Engineer: A glutamate on one of the target's helices has several binder side chains gathered around it. The target is single-stranded DNA-binding protein from Streptomyces, and the binder is a nanobody, numbered sequentially along its chain and not by an antibody scheme.

Target: MALPTITATGNLAADPELRSTANGTAVATFTVACNDNRKNDRGEWEQVGTTWLRCTAWQQRAELVAEQLTKGDTVTITGRLKQDDYEKDGAKHTAYQVDVIEVARPIRPGGSRRSGAAGRTGLSTSSEPWGGPSAPHTQQPPF

Starting nanobody: DVQLQASGGGSVQAGGSLRLSCVASQNISRFFLLGWYRQVPGSQRERVALIWKGKTYYAGSVEGRFTISRDNAKNSIYLQMNNLKPEDSAVYYCRAGSRSTYWGQGTQVTVSS

Predicted complex (target, then binder):
Amino acid sequence: MALPTITATGNLAADPELRSTANGTAVATFTVACNDNRKNDRGEWEQVGTTWLRCTAWQQRAELVAEQLTKGDTVTITGRLKQDDYEKDGAKHTAYQVDVIEVARPIRPGGSRRSGAAGRTGLSTSSEPWGGPSAPHTQQPPF
Amino acid sequence: DVQLQASGGGSVQAGGSLRLSCVASQNISRFFLLGWYRQVPGSQRERVALIWKGKTYYAGSVEGRFTISRDNAKNSIYLQMNNLKPEDSAVYYCRAGSRSTYWGQGTQVTVSS
């Protein structure tokens, strides 16, 4: 067993995708965006990068992922990391794939957002002191 | 807070058909995943059929014989089971979920040779 195990927290870039293999095994894939945010000299949070993890879950975990996760959800994953190198438009790229061992929603003071009272929560709040704002909607994983 | 009531089980000879029904206490359009599972004593509950985002998924052992469907107006999930075999005998459970998983109480299907 040579592949490293990682733990990472981030947000789903899109809804999970569920499929079946030829043998009927359920497989779910989802991409986790791990944003690298830092306070600048003015004390404002800014995004300085994003690491994209393409996660795969199998069988019953795949069903639970498809059932319980949607775009934007914050998750913590643990799994085996594999680097996948490819070419696109004549340039070399790297993608990171994770074979999921565990996926969870972290317990956070997320209730600080005004959910439920307004019926619509278009507010973007800086409720995560270590994280800063999420990536723009137009940002997409390279793969 | 979500209740699922399964029905339609019974005894049938091999080659026969049954239709299972599952009525939900809430609007089923809210769920991301709907499904039917089955279990024999001493074994793990296994997937029979699912609906996820308008697409259906079947276990290989039932593909071509079983059809899962839904009726949002009746808050119901169905499993049409054709060409039944003795190995299809089990307690059948319906499932629904979007953040949490909810299960029905089960309905017994018995297929005799």

Analyst: That glutamate is E67. It shares its helix with E63, A66 and Q68, and the site extends to the target's loop residues D15 and P16 and strand residues L18 and R19. Every structure and change in binding described here is computed, not measured. Each round makes replacements in the template, the best nanobody so far, and is compared with it.

Engineer: If R95N were made in CDR3, would binding suffer?

Analyst: Yes, predicted binding suffers badly. The binder's R95 forms salt bridges with the target's E63 and E67, whereas the variant has no reliable placement on the target. A short, neutral asparagine probably cannot serve both carboxylates. The starting design remains the template.

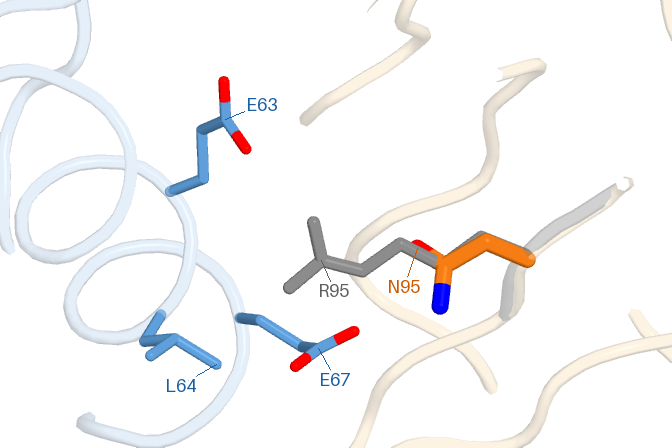
R95N overlaid on the template's pose near target E63 and E67, with the old side chain gray, the new one orange and target residues blue. Each close-up shows one of several predicted models, with close polar atoms joined by dashes; the text goes by what most predictions agree on, which may be fewer bonds.

Engineer: Y57W in CDR2 with S98W in CDR3: good idea or bad idea for binding?

Analyst: Bad idea; predicted binding drops sharply. The binder's Y57 hydrogen-bonds to the backbone of target L18 and rests against L18 and R19, while S98 only grazes target E67. With both tryptophans, no dependable complex emerges. The lost hydroxyl or the added bulk could be responsible.

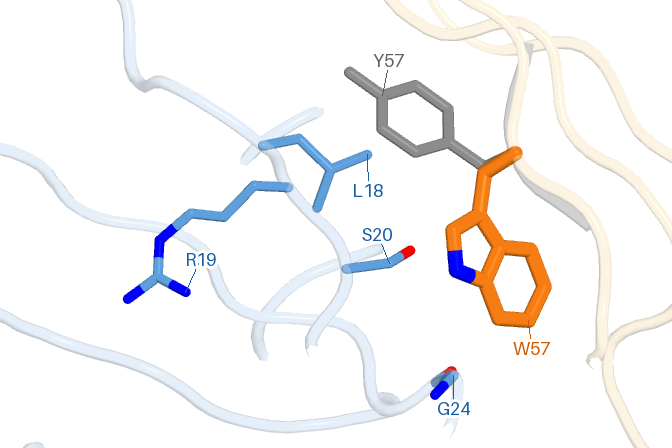
Y57W overlaid on the template's pose beside target L18, R19 and S20.

Engineer: Is binding preserved with F32H in CDR1 and R99S in CDR3?

Analyst: Preserved and improved, in the prediction. F32 lies against target E67 and T70; histidine gives up T70, keeps E67 and adds a hydrogen bond to its backbone. R99 bonds to the backbone of target Q68 and pairs with D73, but presses against the target's positive R105. Serine merely brushes Q68, shedding both those bonds and the like-charge contact. The binder's L50 also loses touch with target E63. The new bond or the relieved repulsion may explain the gain, and both replacements enter the template.

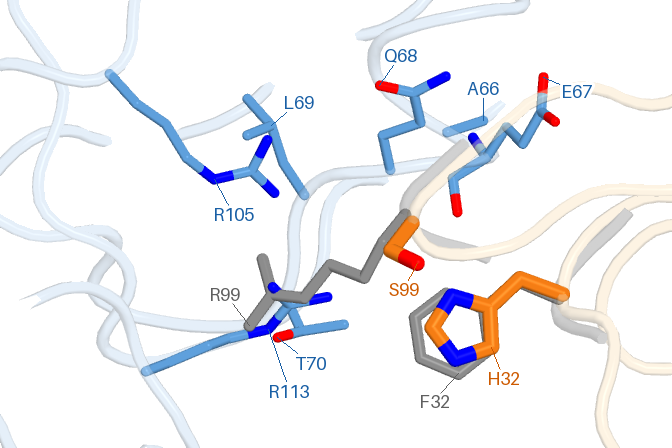
F32H and R99S with target E67, Q68, T70 and R105.

Engineer: Any binding penalty from T101N in CDR3?

Analyst: Yes, a large predicted penalty. T101 hydrogen-bonds to target E67 and Q68 and sits against E67; the variant finds no convincing binding mode. Asparagine can hydrogen-bond too, so threonine's particular shape seems to matter.

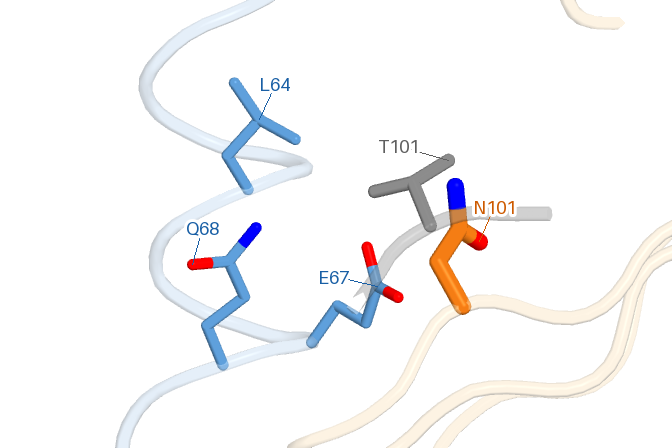
T101N with target L64, E67 and Q68.

Engineer: If S98G and S99R were made in CDR3, would binding suffer?

Analyst: Yes, it is predicted to weaken. Position 98 skims target E67 and Q68 as either serine or glycine. Position 99 trades a light touch on Q68 for renewed contact with target R105, without regaining its earlier bonds. That suggests charge repulsion, though glycine's flexibility may contribute. The template keeps both serines.

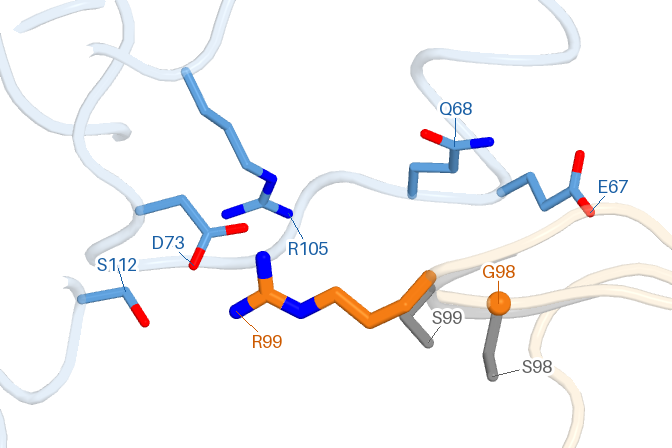
S98G and S99R with target E67, Q68, D73 and R105.

Engineer: S98R with T101N: good or bad for binding?

Analyst: Bad; computed binding falls steeply. S98 has only marginal contact with target E67 and Q68, while T101 bonds to both, and the variant cannot be placed with confidence. T101N does comparable harm alone, so this says little about arginine at 98.

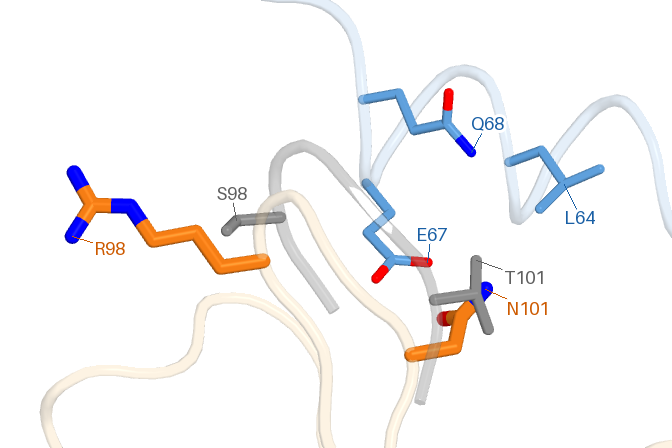
S98R and T101N with target L64, E67 and Q68.

Engineer: Is binding preserved with L33N in CDR1?

Analyst: No, it is predicted to be much reduced. L33 leans on target E67, and asparagine leaves no trustworthy complex. Glutamate has a nonpolar stem beneath its charge, which leucine plausibly covers better than a smaller, polar side chain.

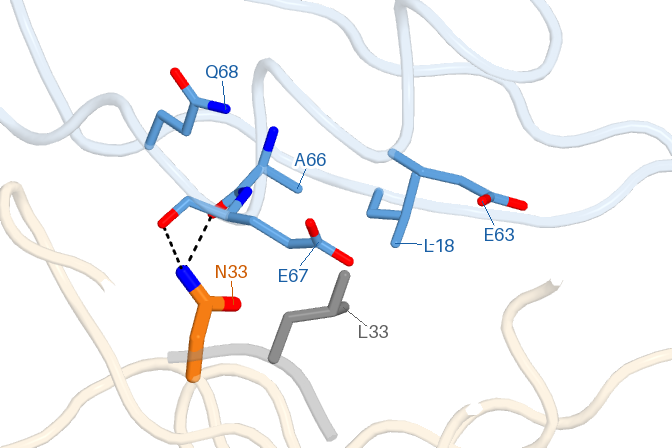
L33N with target E63, A66 and E67.

Engineer: Any penalty from K53L in CDR2 with S100N in CDR3?

Analyst: Yes, a heavy one in the model. K53 lies against target D15 and forms a salt bridge with it, while S100 hardly reaches target E67 and Q68. The variant's placement is uncertain. Losing the charge pair is the likelier cause, but neither replacement appears alone.

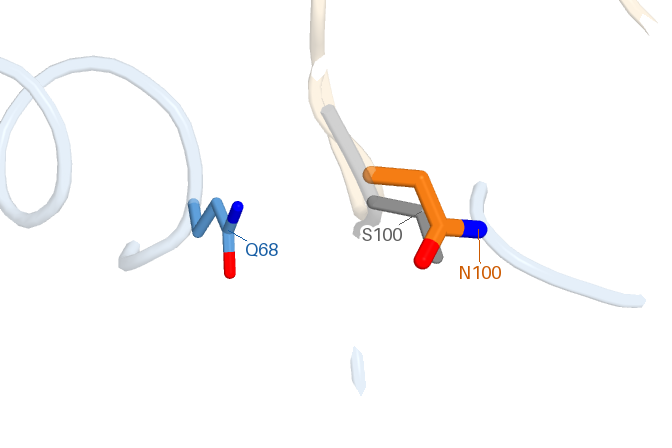
S100N beside target Q68.

Engineer: If L33Y and T101R were made, would binding suffer?

Analyst: Yes, severely, by the prediction. L33 and T101 both sit against target E67, with T101 also bonding to E67 and Q68. The larger pair yields no credible arrangement, perhaps because one or both crowd the helix.

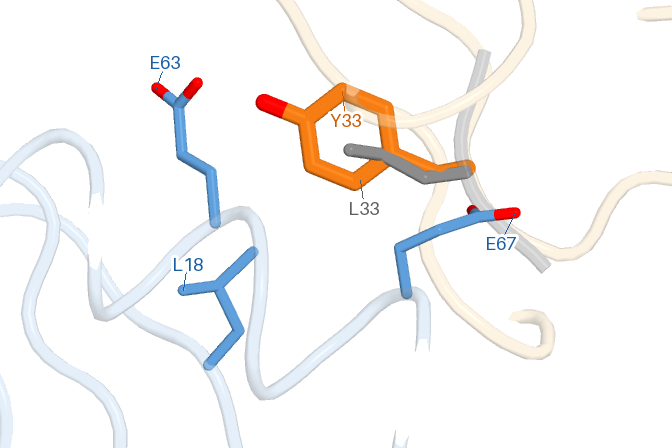
L33Y with target L18, E63 and E67.

Engineer: G97Y in CDR3: good idea or bad idea?

Analyst: Bad idea; expected affinity drops a long way. G97 scarcely meets target E67, so lost contacts do not explain why the variant has no clear placement. The loop may need glycine's small size or backbone freedom.

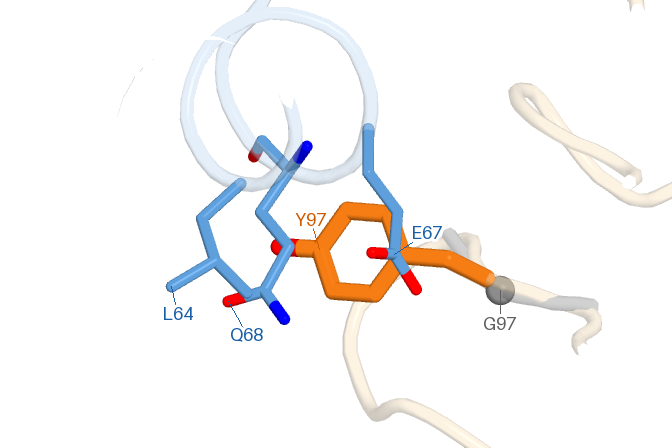
G97Y overlaid on the template's pose near target L64, E67 and Q68.

Engineer: Is binding preserved in the T101S variant?

Analyst: No, modelled binding is greatly reduced. Serine retains a hydroxyl that could bond to target E67 and Q68, yet no reliable complex results. Threonine's methyl group may supply the packing against E67 or hold the hydroxyl in position.

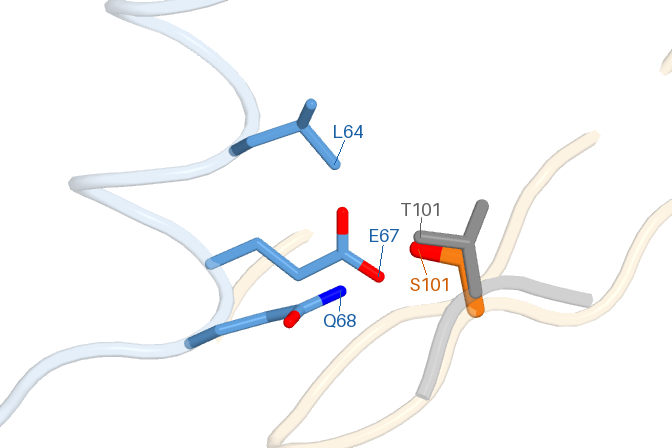
T101S overlaid on the template's pose near target L64, E67 and Q68.

Engineer: Any penalty from R95K with T101N?

Analyst: Yes, a large one is predicted. In the template, R95 bridges target E63 and E67, and T101 bonds to E67 and Q68; the variant has no settled binding mode. Lysine keeps the charge, but with T101N present we cannot tell whether it can stand in for arginine.

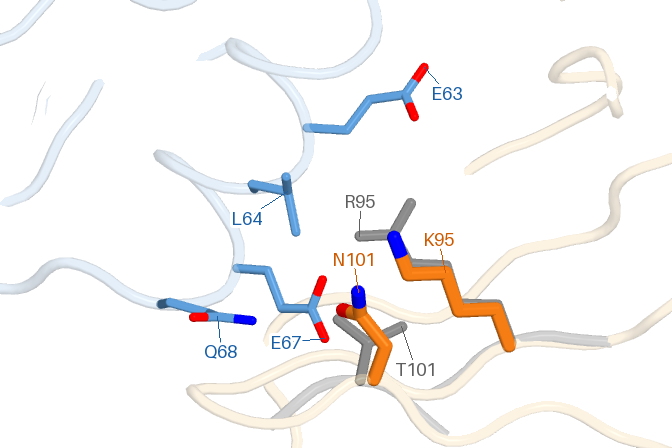
R95K and T101N overlaid on the template's pose near target E63, E67 and Q68.

Engineer: If Y57W were paired with A96L in CDR3, would binding suffer?

Analyst: Yes, predicted binding is far weaker. Y57 holds the target strand at L18 and R19, while A96 only grazes target E67, and the variant's contacts are too uncertain to read. Both rounds containing Y57W fare poorly, which casts suspicion on it without isolating it.

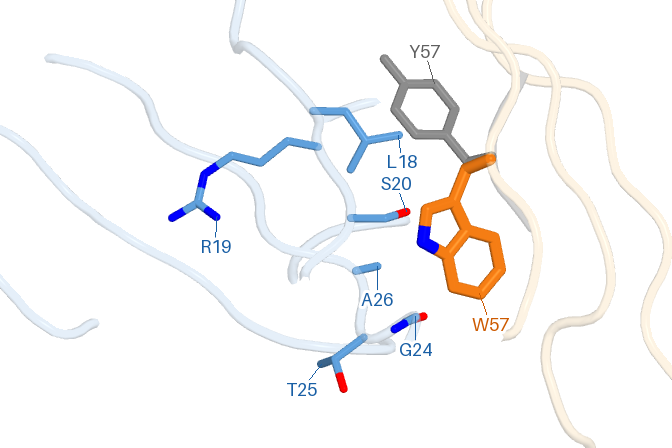
Y57W overlaid on the template's pose beside target L18, R19, S20 and A26.

Engineer: A96T by itself: good or bad?

Analyst: Bad; computed binding falls sharply. Alanine's faint contact with target E67 does not account for the lack of a convincing complex with threonine. A branched side chain might disturb the base of CDR3, next to the binder's R95.

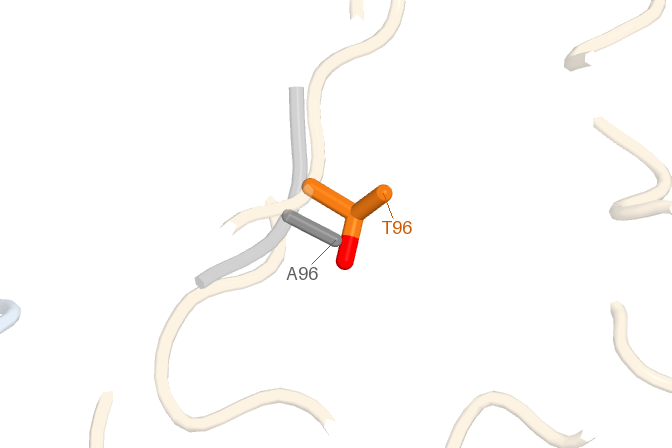
A96T, with no target residue near enough to be drawn.

Engineer: Is binding preserved with W52Y in CDR2?

Analyst: Preserved and improved, the model says. W52 lies against target P16, E17, L18 and A66 and hydrogen-bonds to the backbone of A66. Tyrosine lets go of E17, keeps the other packing and bonds to the backbone of P16 instead. The smaller ring with a hydroxyl at its tip may fit better between loop and helix. W52Y joins the template.

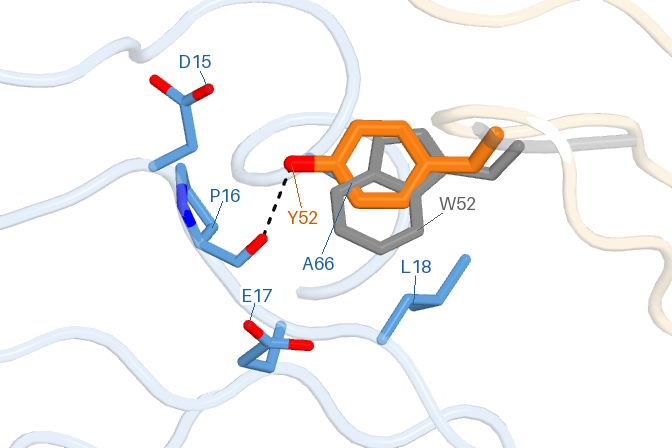
W52Y with target P16, E17, L18 and A66.

Engineer: Any binding penalty from L33R?

Analyst: Yes, a severe predicted one. In this template L33 rests against target E63 and E67. Arginine complements their charge, yet gives no dependable placement. Together with L33N, this suggests the position needs compact, nonpolar packing.

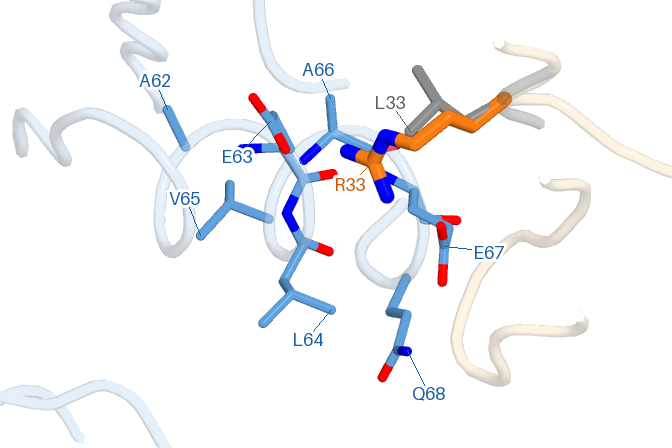
L33R overlaid on the template's pose near target E63, A66 and E67.

Engineer: If Y57I and T101R were made, would binding suffer?

Analyst: Yes, it is expected to suffer greatly. Isoleucine touches target L18, R19 and S20 but lacks tyrosine's bond to the L18 backbone. R101 makes no lasting contact, so threonine's bonds to target E67 and Q68 vanish. The binder's R47 gains contact with target A26, and its S98 settles against E67 while H32 stops packing there. The extra packing apparently cannot make up for the lost hydrogen bonds.

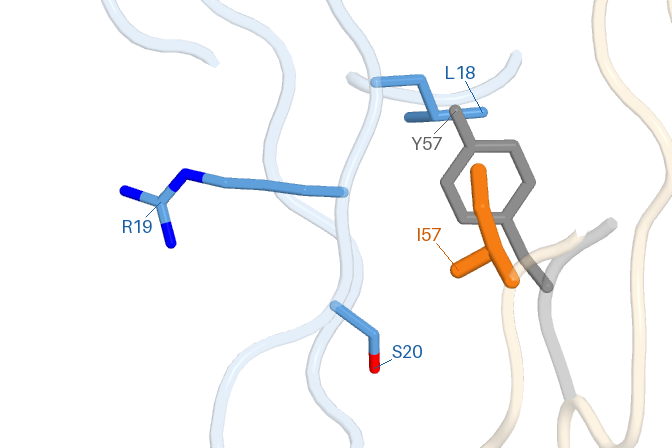
Y57I with target L18, R19 and S20.

Engineer: Y52H with R95N: good idea or bad idea?

Analyst: Bad idea; predicted binding drops steeply. Histidine loses tyrosine's contacts with target P16 and L18, touching only A66 and bonding to its backbone. N95 offers nothing stable in place of the salt bridges to target E63 and E67. The nanobody shifts around E67: its F31 packs there and the backbones of its H32 and L33 bond to it, while H32 loses its bond to the E67 backbone and T101 loses hold of E67. R95N is damaging alone, so histidine's share is unclear.

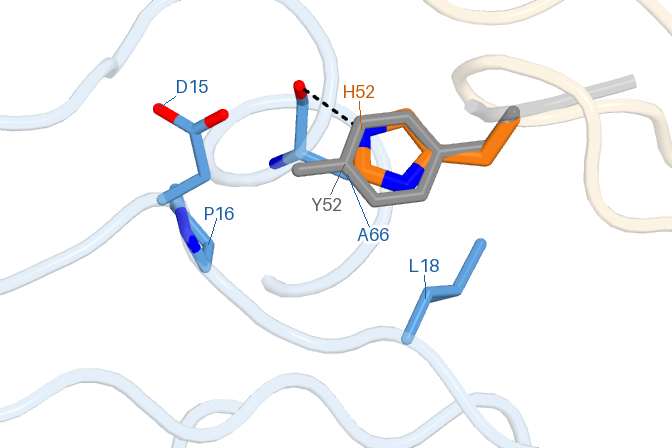
Y52H with target P16, L18 and A66.

Engineer: Which design comes out best overall?

Analyst: The one carrying F32H, W52Y and R99S. It is predicted to bind far better than the start, with moderate confidence in its modelled interface.

Final nanobody: DVQLQASGGGSVQAGGSLRLSCVASQNISRFHLLGWYRQVPGSQRERVALIYKGKTYYAGSVEGRFTISRDNAKNSIYLQMNNLKPEDSAVYYCRAGSSSTYWGQGTQVTVSS

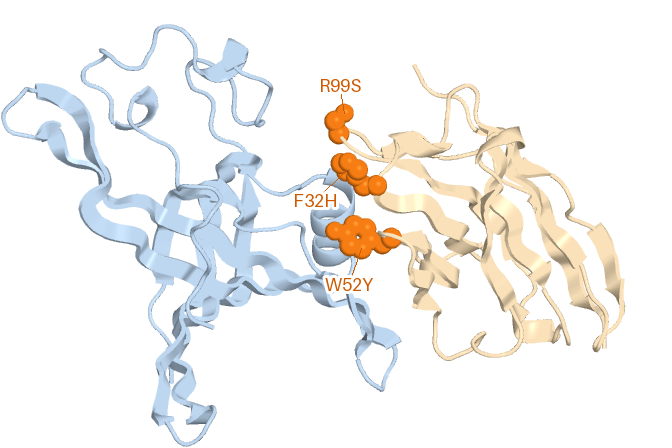
The final complex, with the target pale blue, the binder pale orange and the side chains from F32H, W52Y and R99S as orange spheres.

Engineer: So what does this target want from a binder?

Analyst: The predictions favor a close fit around its acidic helix. The binder's R95 pairs with target E63 and E67, L33 supplies nonpolar packing against them, and T101 bonds to E67 and Q68 in a way neither serine nor asparagine appears to match. The binder's H32 adds a bond to the E67 backbone. Its framework Y37 and R47 also engage E63, though no round tests them.

Beside the helix, the favored design uses tyrosines at 52 and 57 to combine packing with bonds to the backbones of target P16 and L18, and a lysine at 53 opposite target D15. The evidence for binder positions 32, 53, 57 and 99 comes only from paired replacements.

The predictions also favor small residues at binder positions 96 and 97, despite their faint contacts, and serine at 99. They argue against an arginine beside target R105, polar or charged side chains at 33, and giving up the salt bridges at 95.